The target is the septum formation inhibitor Maf from Bacteroidota. Its site combines an exposed strand edge with a neighbouring patch of aromatic and aliphatic side chains, supplied largely by helices.

Target sequence: MFFSRTKDACNSSFLQCKRRNLTADTIVYFKGKVFNKPKNEQEALTMLSALSENTHTVFTAVALKYQGYSNTFYDSADVHFTKLSLQELQFYISNYKPFDKAGSYGVQDWLGYIGIESVKGSFYTVMGLPVHKVYQELKRINSFWA

Starting binder, a miniprotein of 66 residues: MLSVRERAQEFARDFLGDDLFEEFMEIFEKNVSPKSDEEYLRLFKLYFIKFVASYVFKHGSIDVEN

Co-folded model of the target and the binder:
């Protein structure tokens, strides 16, 4: 299961409203559990220790809305970490503070380039947006492409 | 009657909102000198998706004032 964060916000500074035309939401799925953003350093360490030397699945859900058009879709990728030592994980958490990231890591960070052995799927889906799918959707809704 | 370039800009402004649209246009205009409407459109699409992807990687969404 994954979430769209598409939400229209309305602020009554006399009817001022915002709308979200594109929202992306990323989760990490491992052994039947959804790994969200860690609450603290210890939870980050627990998550990364579990993912070490294992394959997990990253899902990124997208909600696109524009002028009456609405579509939600997702993409997934499998990510395999090499074995990661406690010292490597503590270094990463301390220096990168990945508390705003599902699964406690960013694929573009130090942990990604020293520890990710393989990605099956789109690298950019792991990073947080399936850009290839978004591009196809923009082609569908953008009249100047026709 | 809107030109091809004006229609592209209208879409981008509607999608991004005024502030992000201005930022996008500064980047686009700084980097391209298109010699035809066809070249303009082709480059506009490429720069637009680059901008959108970069922004969403950093901010998670594109929010527009009504």
């Amino acid at each position: 299961m994954f979430f769209s964060r598409t939400k229209d916000a309305c602020n009554s500074s006399f009817l001022q409203c915002k709308r979200r035309n594109l929202t992306a939401d990323t989760i990490v799925y491992f052994k039947g559990k959804v790994f969200n953003k860690p609450k603290n350093e210890q939870e980050a360490l627990t998550m990364l220790s579990a993912l070490s030397e294992n394959t997990h699945t990253v899902f990124t859900a997208v909600a696109l809305k524009y002028q009456g058009y609405s579509n939600t879709f997702y993409d997934s990728a499998d990510v395999h970490f090499t074995k990661l030592s406690l010292q490597e994980l503590q270094f990463y958490i301390s220096n990168y503070k990945p508390f705003d990231k599902a699964g406690s890591y960013g694929v573009q960070d130090w942990l990604g380039y020293i520890g990710i052995e393989s990605v099956k799927g789109s690298f950019y889906t792991v990073m947080g947006l399936p850009v290839h799918k978004v591009y196809q959707e923009l082609k569908r809704i953008n009249s100047f492409w026709a | 009657m809107l030109s091809v370039r004006e229609r592209a800009q209208e879409f981008a402004r509607d999608f991004l909102g005024d502030d992000l649209f201005e930022e996008f246009m500064e980047i686009f205009e700084k980097n391209v000198s298109p010699k035809s409407d066809e070249e303009y459109l082709r480059l506009f699409k490429l720069y637009f998706i680059k901008f959108v992807a970069s922004y969403v990687f950093k901010h998670g969404s594109i929010d527009v004032e009504n």

The binder's C-terminal segment pairs with the target backbone between Cys17 and Ala24. Its first and third helices cover the patch, which includes target Tyr66, Val131, Tyr135, Phe144 and Trp145. Every structure and change in binding described here is computed rather than measured.

The binder is first modified through Ile49→Leu, and its predicted affinity rises. Both isomers reach from the third helix to target Val131 and Tyr135, so the contacts alone do not explain the gain. Leucine branches farther from the backbone and may suit the helix better. This candidate becomes the baseline, the design on which further changes are made.

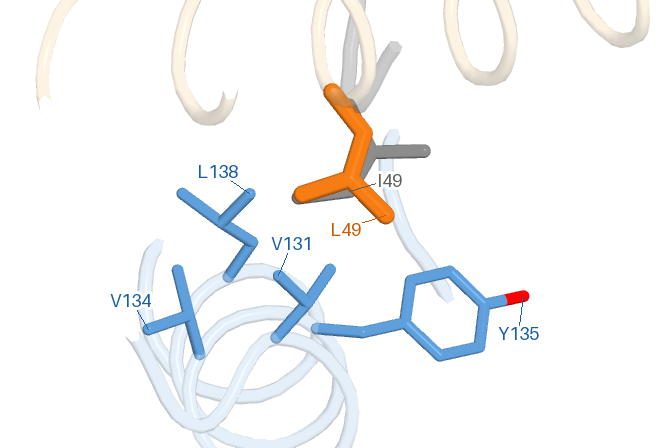
Ile49→Leu, with the old side chain in gray, the new one in orange, and target Val131, Val134, Tyr135 and Leu138 in blue. Throughout, dashed lines are the polar contacts of just the one model drawn; the text follows the consensus of the predictions, so the two can differ.

With Glu65→Pro, the candidate is predicted to bind about as strongly as the baseline. Glutamate in the binder's strand lies against target Lys18, whereas proline finds no lasting partner. That contact appears dispensable, but the change is not kept.

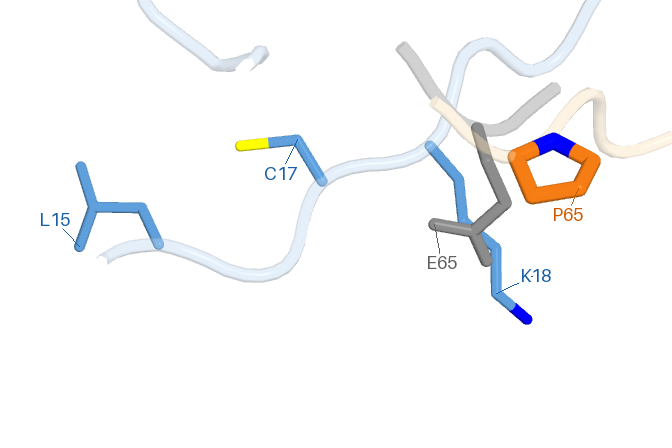
Glu65→Pro beside target Leu15, Cys17 and Lys18.

Introduced into the baseline, Met1→Gln produces essentially no change in modelled binding. Neither side chain engages the target from the binder's N-terminus, and methionine stays.

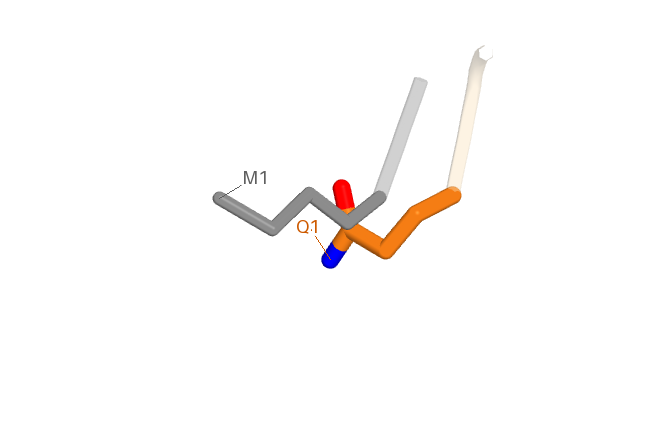
Met1→Gln, with no target residue near enough to draw.

When the binder is modified through Lys45→Glu, its predicted affinity falls sharply. Lysine, in the third helix, rests against target Phe144 and Trp145 and donates a hydrogen bond to the Phe144 backbone. Glutamate keeps Trp145 and bonds to target Tyr135, but loses Phe144. A negative charge probably suits this spot poorly, so close to the target's C-terminus. Lysine is retained.

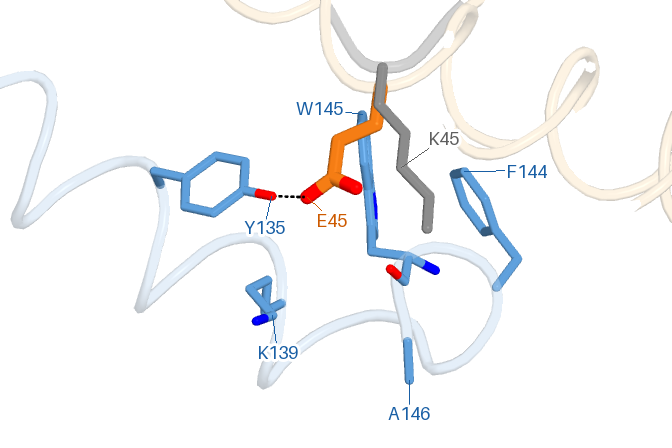
Lys45→Glu among target Tyr135, Lys139, Phe144, Trp145 and Ala146.

The candidate carrying Val52→Pro is expected to bind far more weakly than the baseline. Valine only grazes target Leu22, but it sits within the third helix, where proline would remove a backbone hydrogen bond and could bend the scaffold. This remains an inference, since the altered binder cannot be placed reliably on the target. The change is dropped.

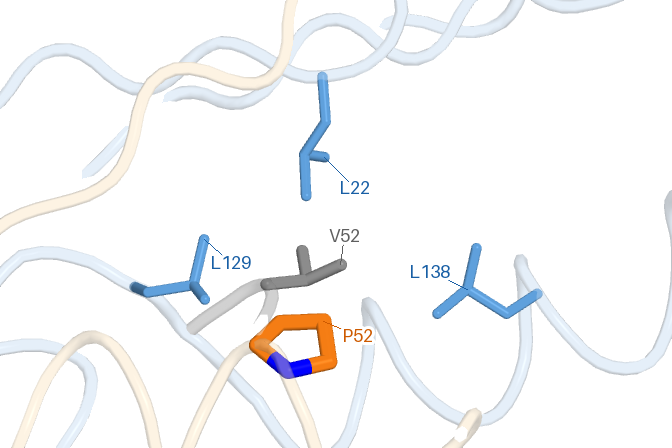
Val52→Pro with target Leu22, Leu129 and Leu138.

Asp63→Glu produces no net change in predicted binding. Either acid, projecting from the binder's strand, touches target Lys18 and forms a salt bridge with Arg20. The flexible arginine seems to accommodate both lengths, and the baseline keeps aspartate.

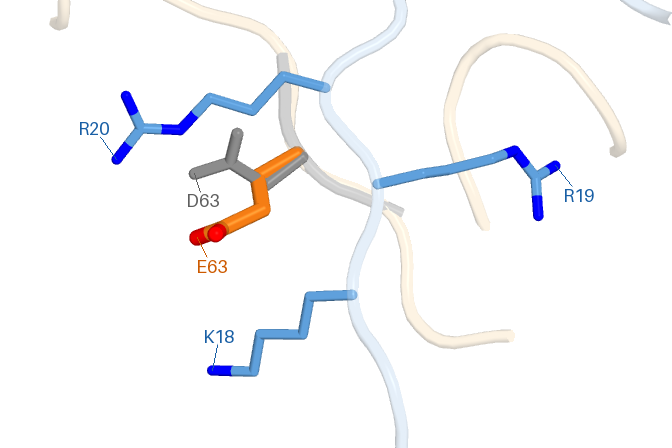
Asp63→Glu alongside target Lys18, Arg19 and Arg20.

Modified through Phe15→Met, the binder loses predicted affinity. This first-helix position keeps its backbone hydrogen bond to target Asn21 and its contacts with Asn21 and Tyr66, and methionine even reaches target Leu64. A rigid aromatic ring may nevertheless fill the space better than a flexible chain. Phenylalanine remains.

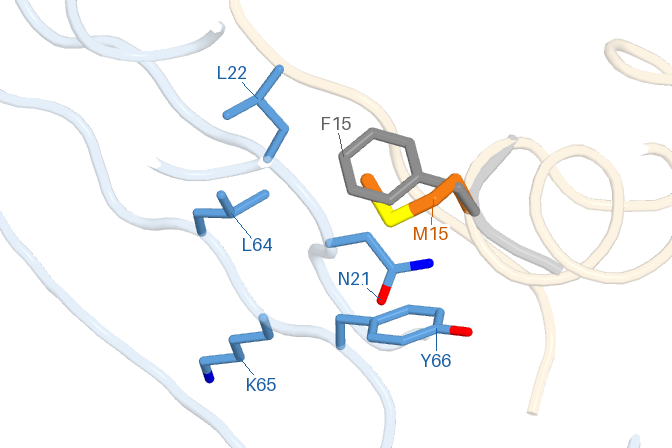
Phe15→Met near target Asn21, Leu22, Leu64 and Tyr66.

With Ile62→Gln, the candidate is computed to bind much more weakly than the baseline. Isoleucine lies against target Leu22 while its backbone pairs with Asn21 and Leu22. Glutamine holds none of these contacts, the binder shifts, and binder Gly60 loses its backbone bond to target Ala24. A nonpolar, β-branched residue probably helps keep the strand in register. The change is discarded.

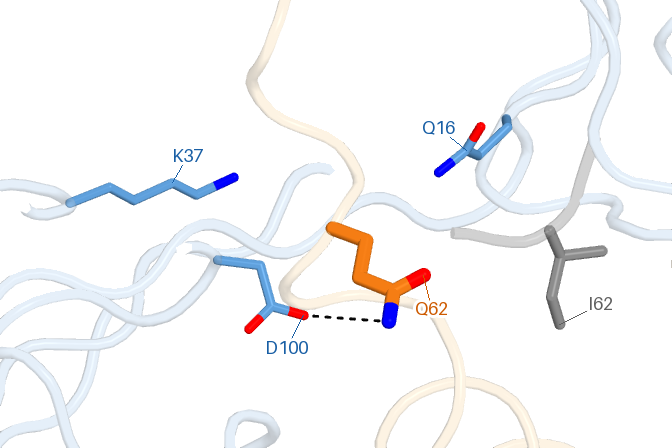
Ile62→Gln, with the old binder laid onto the new pose and target Gln16, Lys37 and Asp100 drawn.

Placed in the baseline, Phe11→Ile produces a large loss in predicted binding. From the first helix, phenylalanine spans target Tyr66, Asn142, Phe144 and Trp145, while isoleucine reaches only Trp145. The smaller side chain apparently cannot bridge this aromatic cluster, so the ring stays.

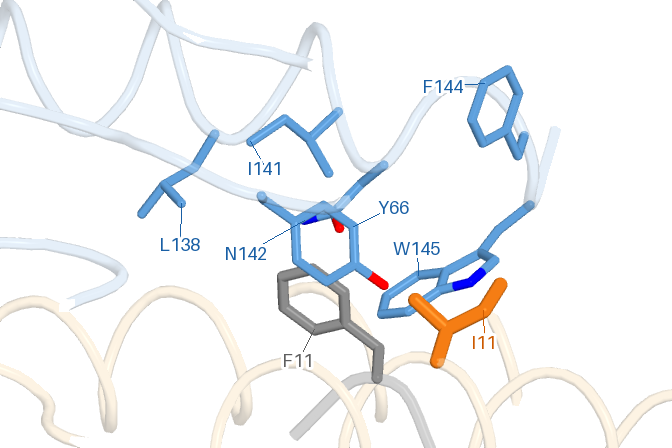
Phe11→Ile amid target Tyr66, Asn142, Phe144 and Trp145.

The binder is next modified through Phe57→Arg, and its computed affinity rises. Phenylalanine, late in the third helix, contacts target Tyr124, Met127, Gly128 and Leu129. Arginine still lies along Met127 to Leu129 and adds hydrogen bonds to the backbone of Tyr124 and Leu129. A long side chain tipped with donors plausibly suits this accessible backbone. The candidate becomes the baseline.

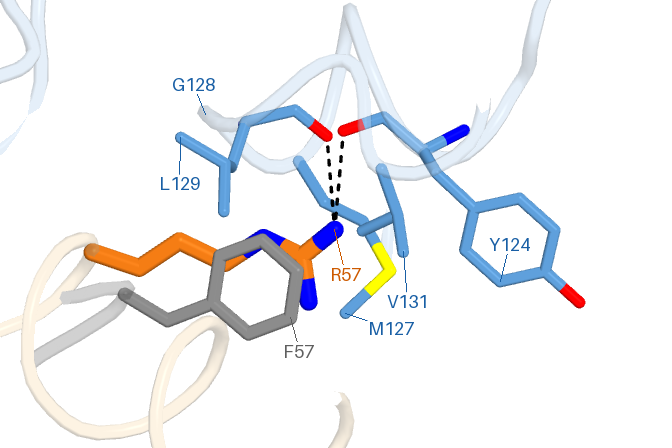
Phe57→Arg beside target Tyr124, Met127, Gly128 and Leu129.

The Leu41→Val candidate is predicted to bind more strongly than the baseline. Both residues meet target Phe144 from the third helix, but with valine present, binder Lys45 gains a hydrogen bond to the backbone of target Trp145. The shorter side chain may let the target's tail settle closer. Valine is carried forward.

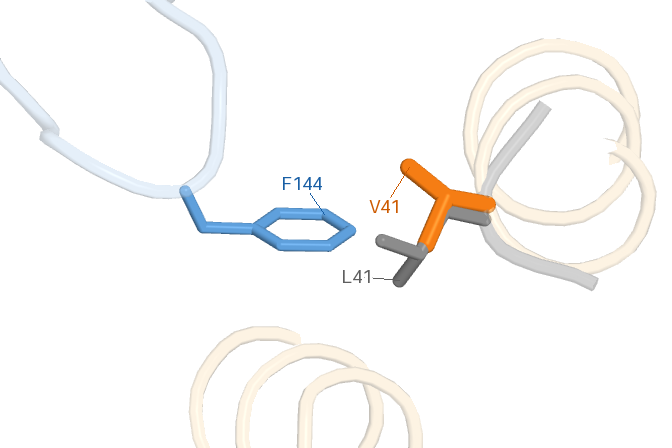
Leu41→Val next to target Phe144.

Introduced into this baseline, Asp14→Glu leaves modelled binding about the same. Both acids, in the first helix, form hydrogen bonds with target Tyr66 and Gln67. Glutamate gives up the salt bridge and backbone hydrogen bond to target Arg19 while lying more closely against Gln67, perhaps an even trade. Aspartate is kept.

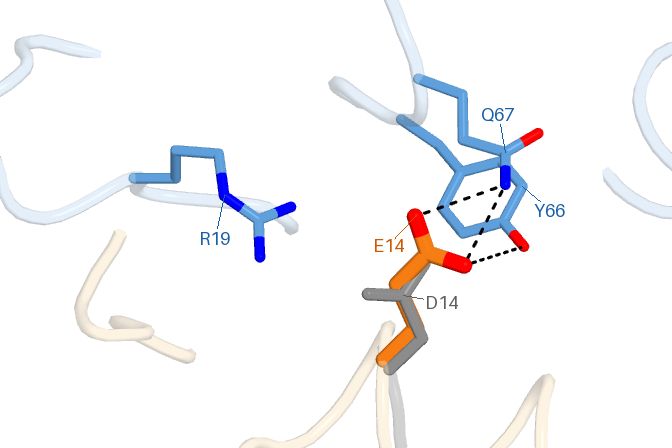
Asp14→Glu with target Arg19, Tyr66 and Gln67.

When the binder is modified through Asn66→Glu, its predicted affinity holds steady. Its last residue still pairs with the backbone of target Cys17, and a hydrogen bond to target Arg19 becomes a salt bridge. At a chain end, competition from water may cancel the benefit. The baseline is unchanged.

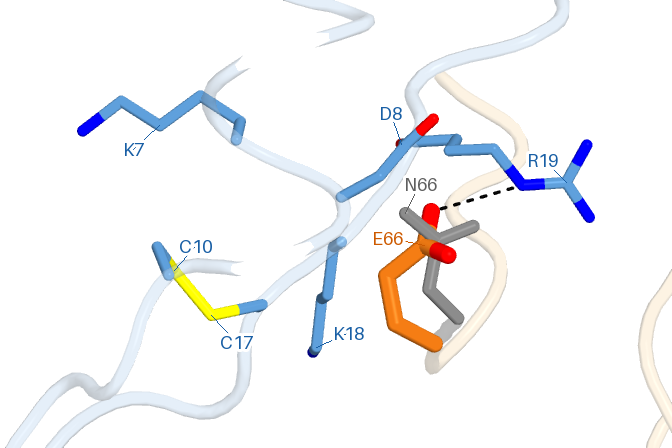
Asn66→Glu near target Cys17, Lys18 and Arg19.

With Phe48→Tyr, the candidate is expected to bind more weakly than the baseline. Either ring touches target Trp145 from the third helix, but binder Phe11 now loses target Phe144, and binder Lys45 loses its bond to the Trp145 backbone. The added hydroxyl may disturb the fit around the target's tail. The change is not adopted.

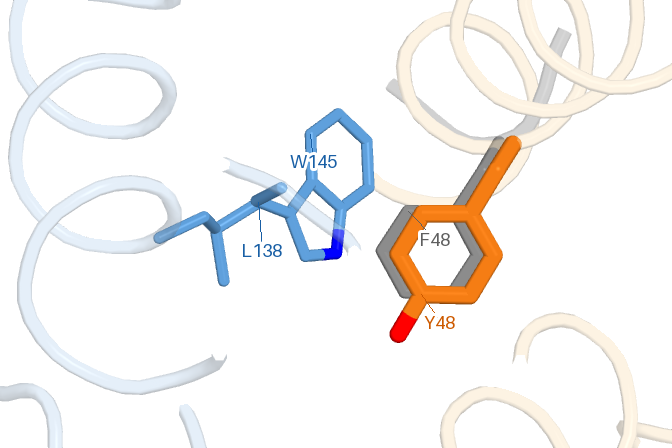
Phe48→Tyr beside target Leu138 and Trp145.

Lys45→Glu, now made in the baseline containing Val41 and Arg57, produces a loss in predicted binding. Glutamate stays against target Phe144 and Trp145 but cannot donate lysine's hydrogen bonds to their backbone. This suggests that the ammonium group matters beyond simple contact, and lysine again stays.

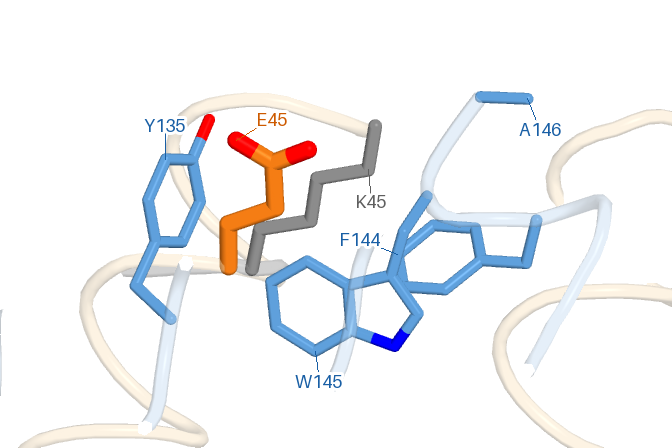
Lys45→Glu with target Tyr135, Phe144, Trp145 and Ala146.

The binder is modified through Phe11→Leu, and its modelled affinity falls. Leucine keeps target Asn142 and Phe144 but misses Tyr66 and Trp145. Like isoleucine, it covers only part of the surface that the ring spans, which probably explains the loss. Phenylalanine is retained.

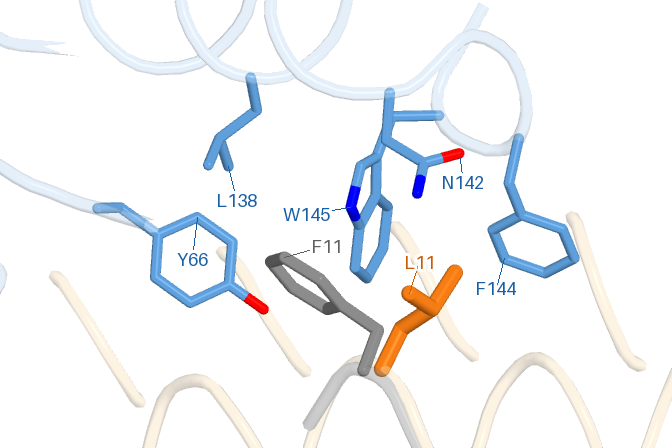
Phe11→Leu among target Tyr66, Asn142, Phe144 and Trp145.

The candidate bearing Leu49→Tyr is predicted to bind far more weakly than the baseline. Tyrosine preserves contact with target Val131, Tyr135 and Trp145, reaches Leu138 and forms a hydrogen bond with Trp145. However, binder Phe11 and Phe44 both lose target Phe144, and binder Asp14 loses its salt bridge to target Arg19. The bulky ring seems to make local contacts at the expense of the wider fit. Leucine stays.

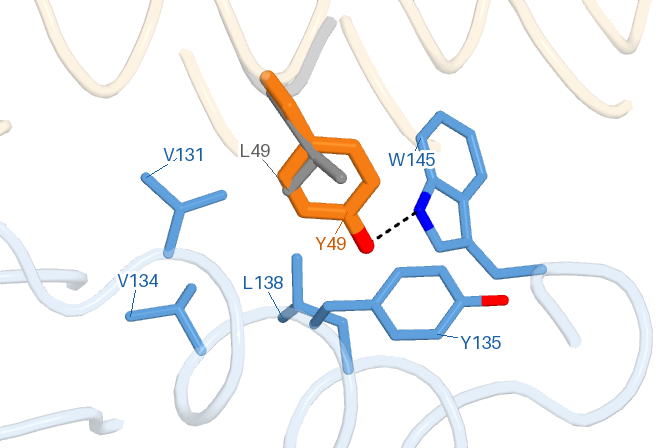
Leu49→Tyr amid target Val131, Tyr135, Leu138 and Trp145.

The best design overall combines Ile49→Leu, Phe57→Arg and Leu41→Val. It is predicted to bind far more strongly than the starting binder, and its interface is modelled with confidence.

Final sequence: MLSVRERAQEFARDFLGDDLFEEFMEIFEKNVSPKSDEEYVRLFKLYFLKFVASYVRKHGSIDVEN

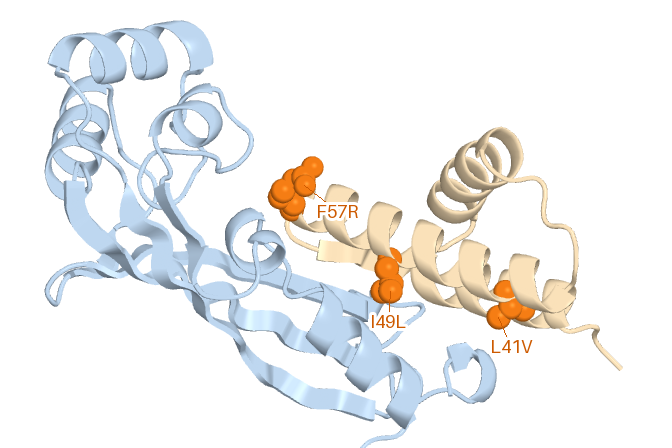
The final complex, with the target in pale blue, the binder in pale orange and the side chains that differ from the start as orange spheres.

Against this target, the predictions favor a binder that pairs with the strand edge while fitting closely around the aromatic patch. On the binder's strand, they prefer nonpolar Ile62 to glutamine. On its helices, they favor phenylalanine at positions 11, 15 and 48, compact valine at 41, leucine at 49, and lysine at 45 to bond with the target's terminal backbone. Arginine is preferred at 57, although the final model shows it touching only target Met127, so its hydrogen bonds are uncertain.

The changes tried at binder positions 1, 14, 63, 65 and 66 make little predicted difference. The choices to avoid are an acid at 45, proline at 52, tyrosine at 48 or 49, and loss of the ring at 11 or 15.